Biochemist: The target is a DUF4123 domain-containing protein: MLESINKNRNLISALVNHHFCIENVTKSSVLEVLKVSNTEVLEFDEKFDWSFLSDENSNNTTKPFLLFTEINEWSYLIWNVWDFEETKQMALFLSKELNTKVYYFFVDPWIATCRWVLADKGNLLASYYESHGKILNNDGNSEIGNILKKEDYFEDKFWNLYNSICQSIEILNKQQNVILTKGYLSR

The starting minibinder is: NEISFAQFELKNAKNSLAHLFRLYANSEDGELKDVIMSRIKRLQAEIEKQEGKLARMIAEDEAAKRQ

Predicted starting complex, target first:
């Protein structure tokens, strides 16, 4: 499966926690909407210090993020905020302010949990949160819901949807160089 | 940096474990508590494995620096 050498494998692994896929945007437009001014730009490589995303003891007023933009039509925001309602509002906010599609995804087999939020131009298309076989949120578009009704297992639901919409893993597997912007977001 | 990535993954696993303990404590359903406890035990074993791997990586890196 991932037997070939893939220099982006750790970045791909980090994506599957909490991330937003943002359609057709530039770095500057995302940073302007997020009102971020102090960032560092770097090319992703083996020297990247992952402790940046693991800042357990940062104050609750800011959280680290990684942004990598213009990977074909997609930009990706990694922002490890666990609260589902907060991530839902971020997806809606970004989609409205950037006037585009924003898709949030999360899956963790260890806790039998999956989540998504699909937003377009400030409109909620779908949101879903399942943990240990219990559906904690299921709102939105019937077309997307019809795709999901065929699946019983949470992980199959997640990957079927993810692969039908965003294909972030396939795109990043082919990307030769990834330019990262790192910084902090106020909460 | 492979060591910092291993540390990042270990922290993510520990955060998942903390989440499982909260679900266990908040569940009133005995069958669900048994399922959650089984997942806790499996994740604890995985964390122990990752801690051993990380410790070996750190030791090997320090040994290489003394050479």
């Amino acid at each position: 499966m991932l037997e070939s050498i893939n220099k982006n494998r750790n970045l791909i692994s980090a994506l599957v926690n909490h991330h937003f896929c943002i359609e057709n945007v530039t770095k500057s437009s995302v940073l302007e909407v997020l009102k971020v001014s102090n960032t560092e730009v770097l090319e992703f490589d083996e020297k990247f210090d992952w402790s940046f995303l693991s800042d357990e003891n940062s104050n609750n007023t800011t959280k680290p993020f990684l942004l990598f933009t213009e990977i074909n039509e997609w930009s990706y925001l990694i922002w490890n905020v666990w609260d589902f309602e907060e991530t839902k509002q971020m997806a809606l906010f970004l989609s409205k302010e950037l006037n585009t599609k924003v898709y949030y995804f999360f899956v963790d087999p260890w806790i039998a949990t999956c989540r998504w939020v699909l937003a377009d131009k400030g409109n909620l298309l779908a949101s879903y949160y399942e943990s240990h076989g219990k559906i904690l949120n299921n709102d939105g578009n019937s077309e997307i819901g019809n795709i999901l009704k065929k699946e019983d297992y949470f992980e199959d639901k997640f990957w079927n949807l993810y692969n039908s919409i965003c294909q972030s893993i396939e795109i990043l597997n082919k990307q030769q160089n990834v330019i990262l912007t790192k910084g902090y977001l106020s909460r | 940096n492979e060591i910092s990535f291993a540390q990042f993954e270990l922290k993510n696993a520990k955060n998942s474990l903390a989440h499982l303990f909260r679900l266990y404590a908040n569940s009133e359903d005995g069958e669900l508590k048994d399922v959650i406890m089984s997942r806790i035990k499996r994740l604890q074993a995985e964390i122990e494995k990752q801690e051993g791997k990380l410790a070996r990586m750190i030791a090997e890196d320090e040994a290489a620096k003394r050479q």

Structural biologist: All structures and binding effects here are model predictions, with nothing measured experimentally.

Biochemist: How does the binder fare with Phe5→Asp/Leu23→Ser?

Structural biologist: It is predicted to bind worse. In its first helix, Phe5 rests against target Asn10 and Trp50, while Leu23 grazes target Ser131 and His132. The candidate has no reliable pose. Losing aromatic packing may hurt, but the two replacements can't be separated.

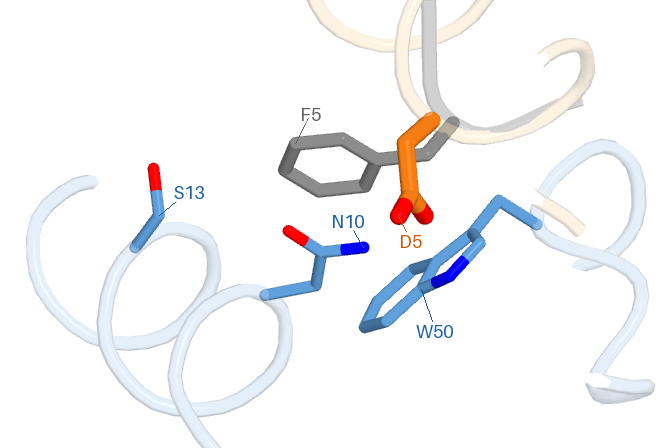
Phe5→Asp overlaid on the earlier pose near Asn10 and Trp50, with the old side chain gray, the new orange and target residues blue. Dashes in these pictures mark polar contacts in a single prediction; only those that persist from model to model count as bonds in the text.

Biochemist: What about Lys11→Leu?

Structural biologist: That ranks lower. Lys11 forms a salt bridge with target Glu56, and the leucine candidate can't be placed confidently. A bulky hydrophobic group may suit this polar spot poorly, which needn't mean the bridge matters.

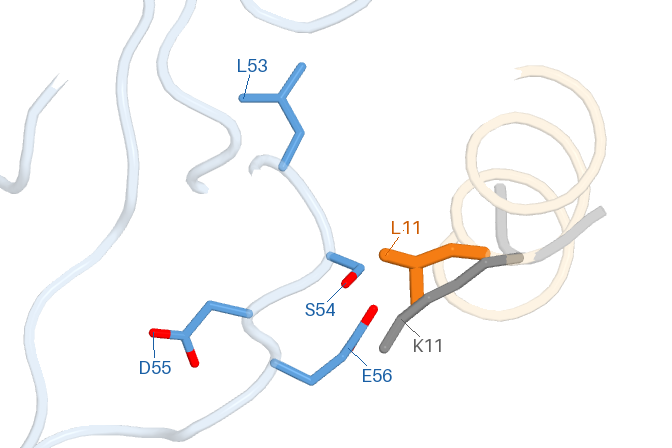
Lys11→Leu near target Ser54 and Glu56.

Biochemist: And Asn15→Arg?

Structural biologist: It is predicted to bind better and becomes the working design. Asn15, in the first helix, has no consistent partner, whereas arginine lies against target Trp82, which binder His19 stops contacting. A long, positive side chain plausibly suits the surroundings of that aromatic ring.

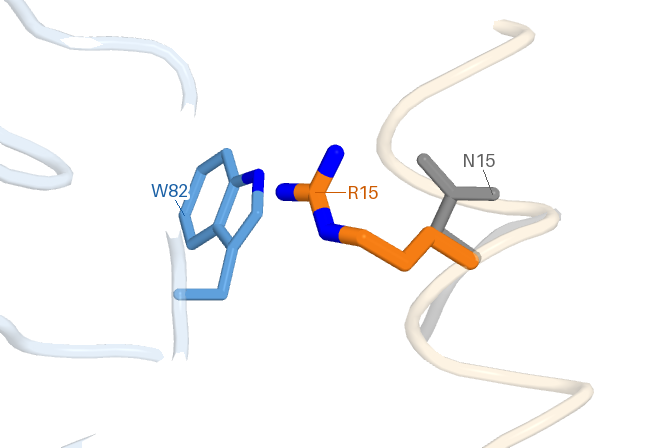
Asn15→Arg beside target Trp82.

Biochemist: What happens with Phe5→Ser/Arg15→Thr?

Structural biologist: Predicted binding is far worse. Small polar residues replace both the ring against target Asn10 and Trp50 and the long chain reaching Trp82. Lost packing is a reasonable guess, though no dependable pose emerges.

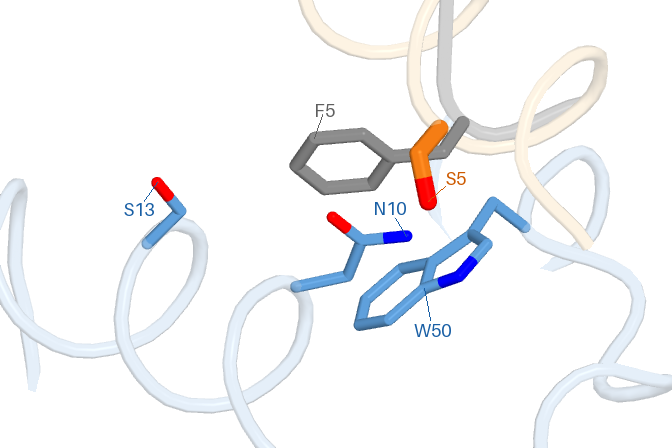
Phe5→Ser overlaid on the earlier pose, near target Asn10 and Trp50.

Biochemist: And Phe5→Thr alone?

Structural biologist: It ranks far lower, this time through a single replacement. The candidate's placement is uncertain, but threonine is presumably too small and polar to cover target Asn10 and Trp50 as phenylalanine does.

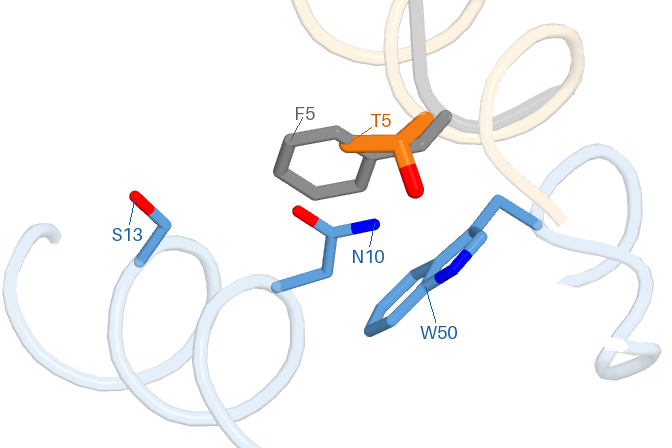
Phe5→Thr superimposed on the earlier pose, beside target Asn10 and Trp50.

Biochemist: What does Asn1→Ser do?

Structural biologist: The rank barely moves, so Asn1 stays. This terminal loop residue makes backbone-to-backbone hydrogen bonds with target Glu46 and Phe48. Serine keeps both and bonds likewise to Lys47, which asparagine leans on. Such bonds need no particular side chain, which may explain the tolerance.

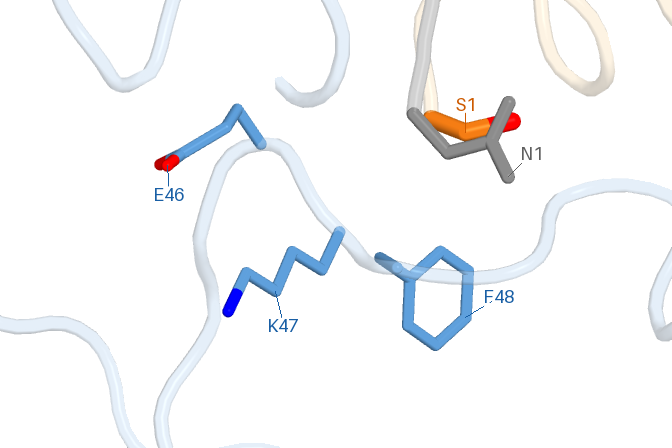
Asn1→Ser beside target Glu46, Lys47 and Phe48.

Biochemist: How about Ser4→Leu/Leu43→Trp?

Structural biologist: That is predicted to bind far more weakly. Ser4 hydrogen-bonds to the target backbone at Phe48 and Trp50, and Leu43, in the second helix, meets target Trp110. Leucine lacks serine's hydroxyl, and either larger residue might crowd the interface, but without a trustworthy pose the cause stays open.

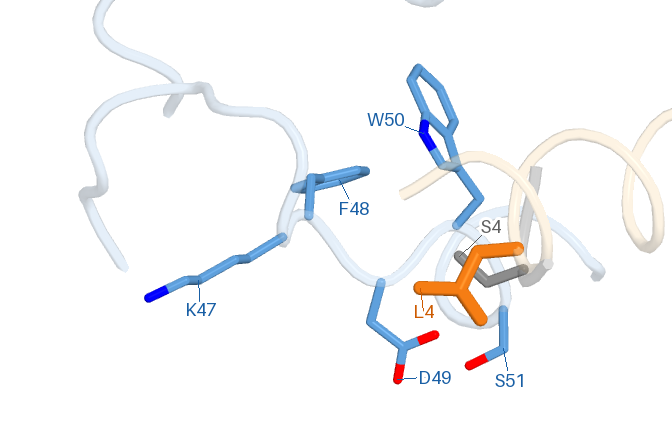
Ser4→Leu overlaid on the earlier pose, near target Phe48, Asp49 and Trp50.

Biochemist: And Leu23→Asp?

Structural biologist: It ranks far higher and joins the working design. Where leucine only brushes target Ser131 and His132, aspartate sits against His132 and hydrogen-bonds to it. Binder Arg39 also gains a hydrogen bond to His132, giving up one to the target's Pro109 backbone. A small polar network around the histidine probably accounts for the gain.

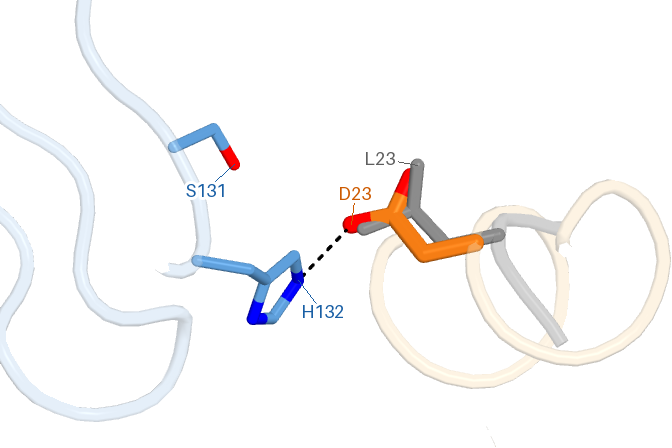
Leu23→Asp beside target Ser131 and His132.

Biochemist: What comes of Asn12→Glu?

Structural biologist: Predicted binding is about the same, and it isn't kept. Asparagine skims target Trp82, and glutamate only skims Trp82 and Asn17, so the position seems peripheral.

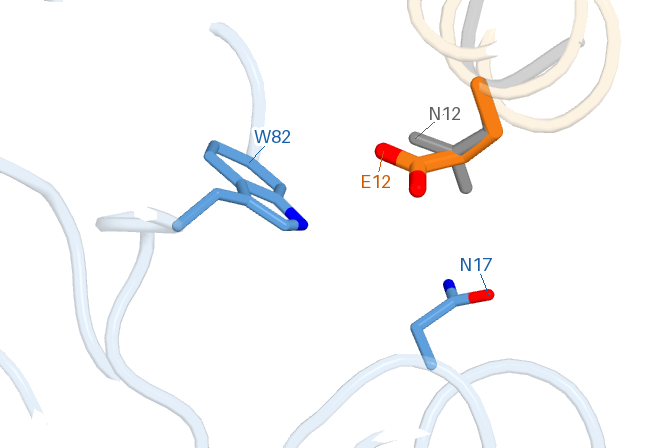
Asn12→Glu near target Asn17 and Trp82.

Biochemist: What about Asn1→Ser with Asp23 present?

Structural biologist: Again it ranks about level and is left out. As before, serine retains the backbone bonds to target Glu46 and Phe48 and adds one to Lys47.

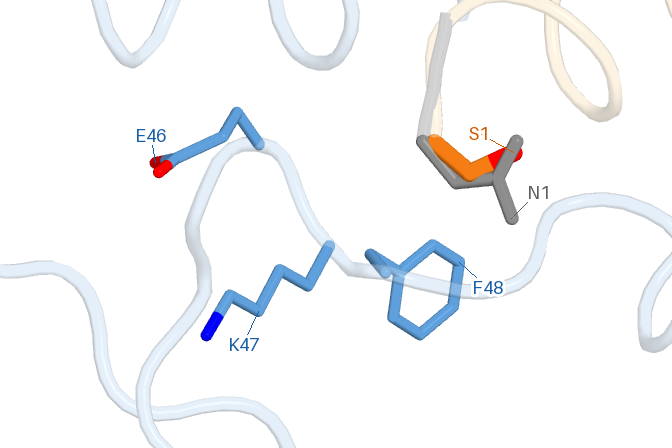
Asn1→Ser with target Glu46, Lys47 and Phe48.

Biochemist: And Arg15→Lys?

Structural biologist: The ranking is essentially unchanged, so Arg15 remains. Lysine makes no lasting contact, binder His19 returns to target Trp82, and binder Phe8 loses target Ala14. Arginine's packing on Trp82 thus looks dispensable, perhaps because the shared positive charge matters or His19 compensates.

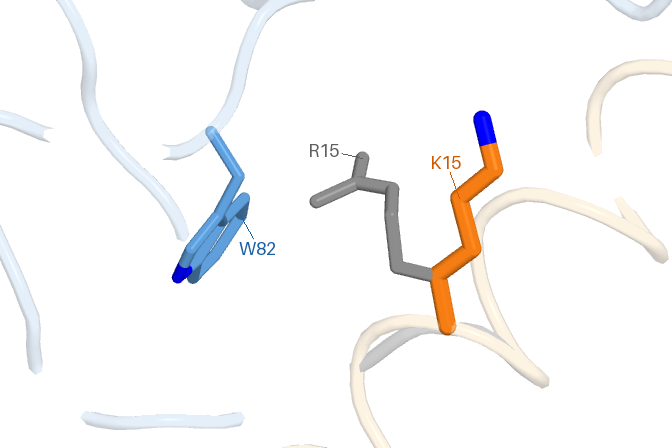
Arg15→Lys near target Trp82.

Biochemist: How does Phe5→Ser/Glu9→His do?

Structural biologist: It is predicted to bind far worse. Ser5 hydrogen-bonds to target Asn10 and still touches Trp50, while position 9 stays marginal near target Ser13. Among other losses, binder Glu2's salt bridge with target Arg9 disappears. The missing ring is the likelier cause, given the threonine result, though His9 may contribute.

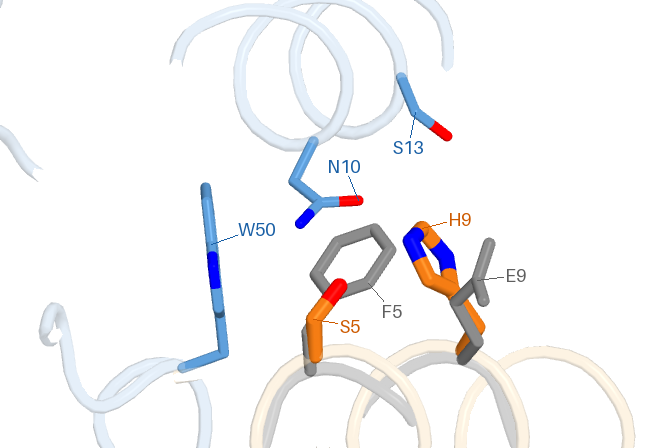
Phe5→Ser/Glu9→His near target Asn10, Ser13 and Trp50.

Biochemist: What about Arg15→Ile/Ser16→Tyr?

Structural biologist: That ranks far lower. Isoleucine still meets target Trp82. Tyrosine keeps serine's hydrogen bond to target Asp108 and adds packing there and on Trp82 and Ile111, while binder His19 shifts from Ile111 to Trp82. These contacts don't explain the drop, though crowding or the lost charge might.

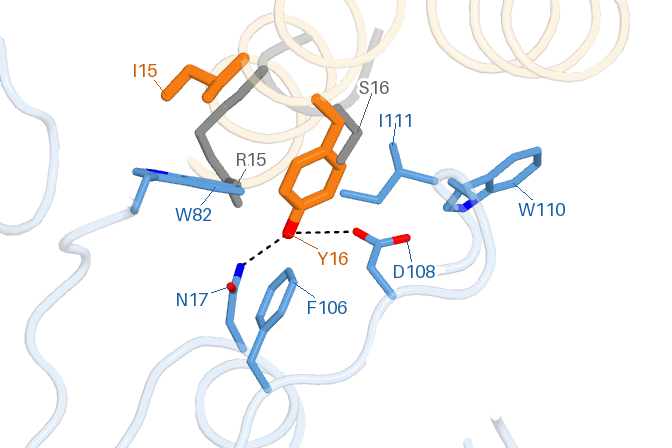
Arg15→Ile/Ser16→Tyr among target Trp82, Asp108 and Ile111.

Biochemist: And Lys11→Ala?

Structural biologist: It is predicted to bind about equally well, and Lys11 stays. Alanine gives up both the salt bridge to target Glu56 and a hydrogen bond to the target's Ser54 backbone. These apparently add little, so leucine's earlier penalty more likely reflects leucine itself.

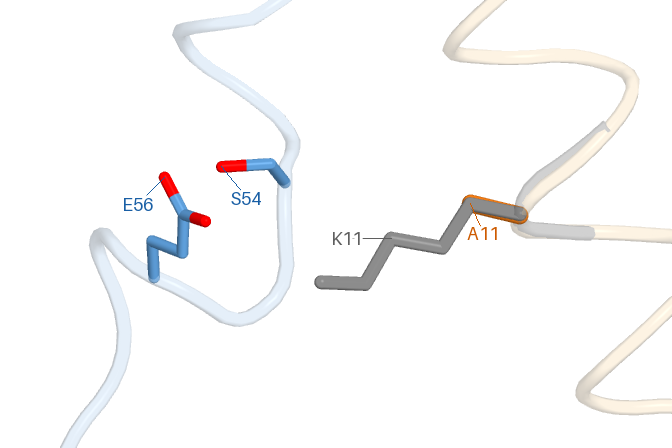
Lys11→Ala near target Ser54 and Glu56.

Biochemist: What does Phe5→Ile give?

Structural biologist: Much weaker predicted binding. Isoleucine keeps contact with target Asn10 but loses Trp50. Nearby, binder Asn1, Glu2 and Ser4 lose interactions with target Phe48, Arg9 and Asp49, respectively. Hydrophobicity alone seems insufficient; the broad, flat ring may seat this whole end of the helix.

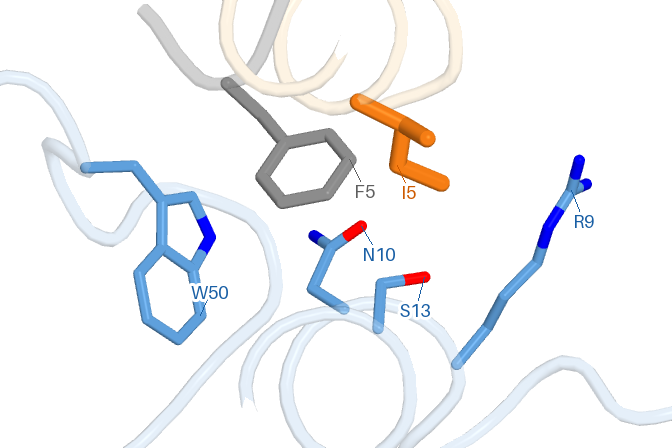
Phe5→Ile near target Arg9, Asn10 and Trp50.

Biochemist: How about Glu2→Asn/Leu43→Glu?

Structural biologist: The candidate ranks far lower. Glu2's salt bridge to target Arg9 and hydrogen bond to Asn10 give way to glancing contacts. Glu43 still lies against target Trp110, but puts a charge where leucine offers a nonpolar surface. Either replacement could be responsible.

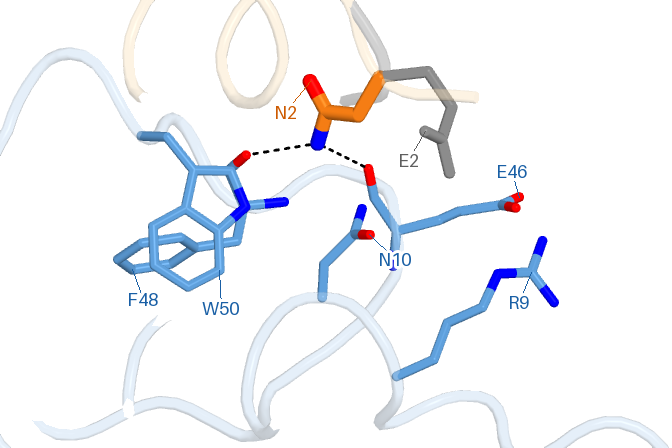
Glu2→Asn near target Arg9, Asn10 and Glu46.

Biochemist: And Asn1→Ser/His19→Gln?

Structural biologist: It is predicted to bind more tightly, and both replacements are kept. Ser1 again adds the backbone bond to target Lys47, while Gln19, in the first helix, rests on target Ile111 just as histidine does. Since Ser1 alone changes little, glutamine or the combination probably supplies the gain, though the contacts don't show how.

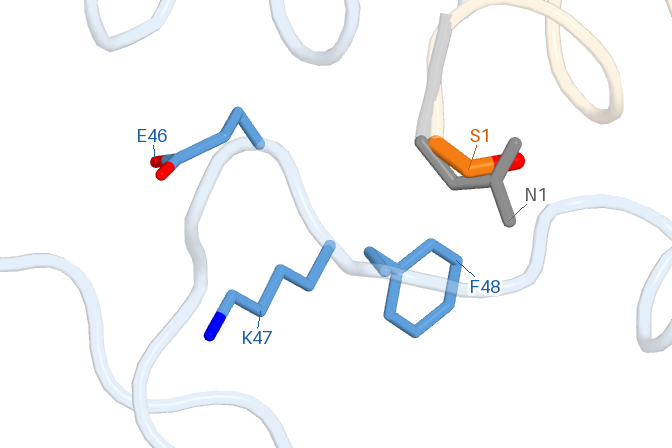
Asn1→Ser alongside target Glu46, Lys47 and Phe48.

Biochemist: Which design ranks highest overall?

Structural biologist: The one carrying Asn1→Ser/Asn15→Arg/His19→Gln/Leu23→Asp, which ranks far above the start and has a confidently predicted interface: SEISFAQFELKNAKRSLAQLFRDYANSEDGELKDVIMSRIKRLQAEIEKQEGKLARMIAEDEAAKRQ

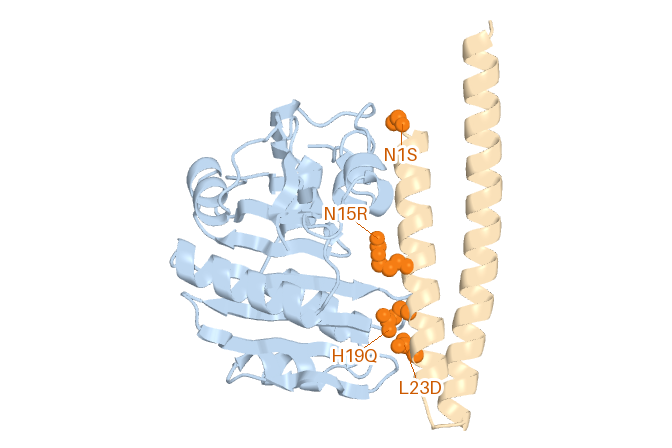
The final complex, with the target pale blue, the binder pale orange and side chains differing from the start as orange spheres.

Biochemist: So what does this target want from a binder?

Structural biologist: Most clearly, the predictions favor phenylalanine at binder position 5, against target Asn10 and Trp50, and aspartate at 23, sharing target His132 with binder Arg39. They also favor arginine or lysine at 15, near target Trp82, and glutamine at 19, at least alongside Ser1. Binder Phe8 and Leu20 add nonpolar packing on target Trp50 and Ile111, respectively, though neither is varied.

On the less certain evidence of paired replacements, they favor keeping acidic Glu2 for target Arg9, small hydrogen-bonding serines at 4 and 16, and nonpolar Leu43 for target Trp110. Binder positions 1, 11 and 12 allow some freedom. The things to avoid are losing the ring at 5, leucine at 11 and, more tentatively, extra bulk at 4, 16 or 43 or a negative charge at 43.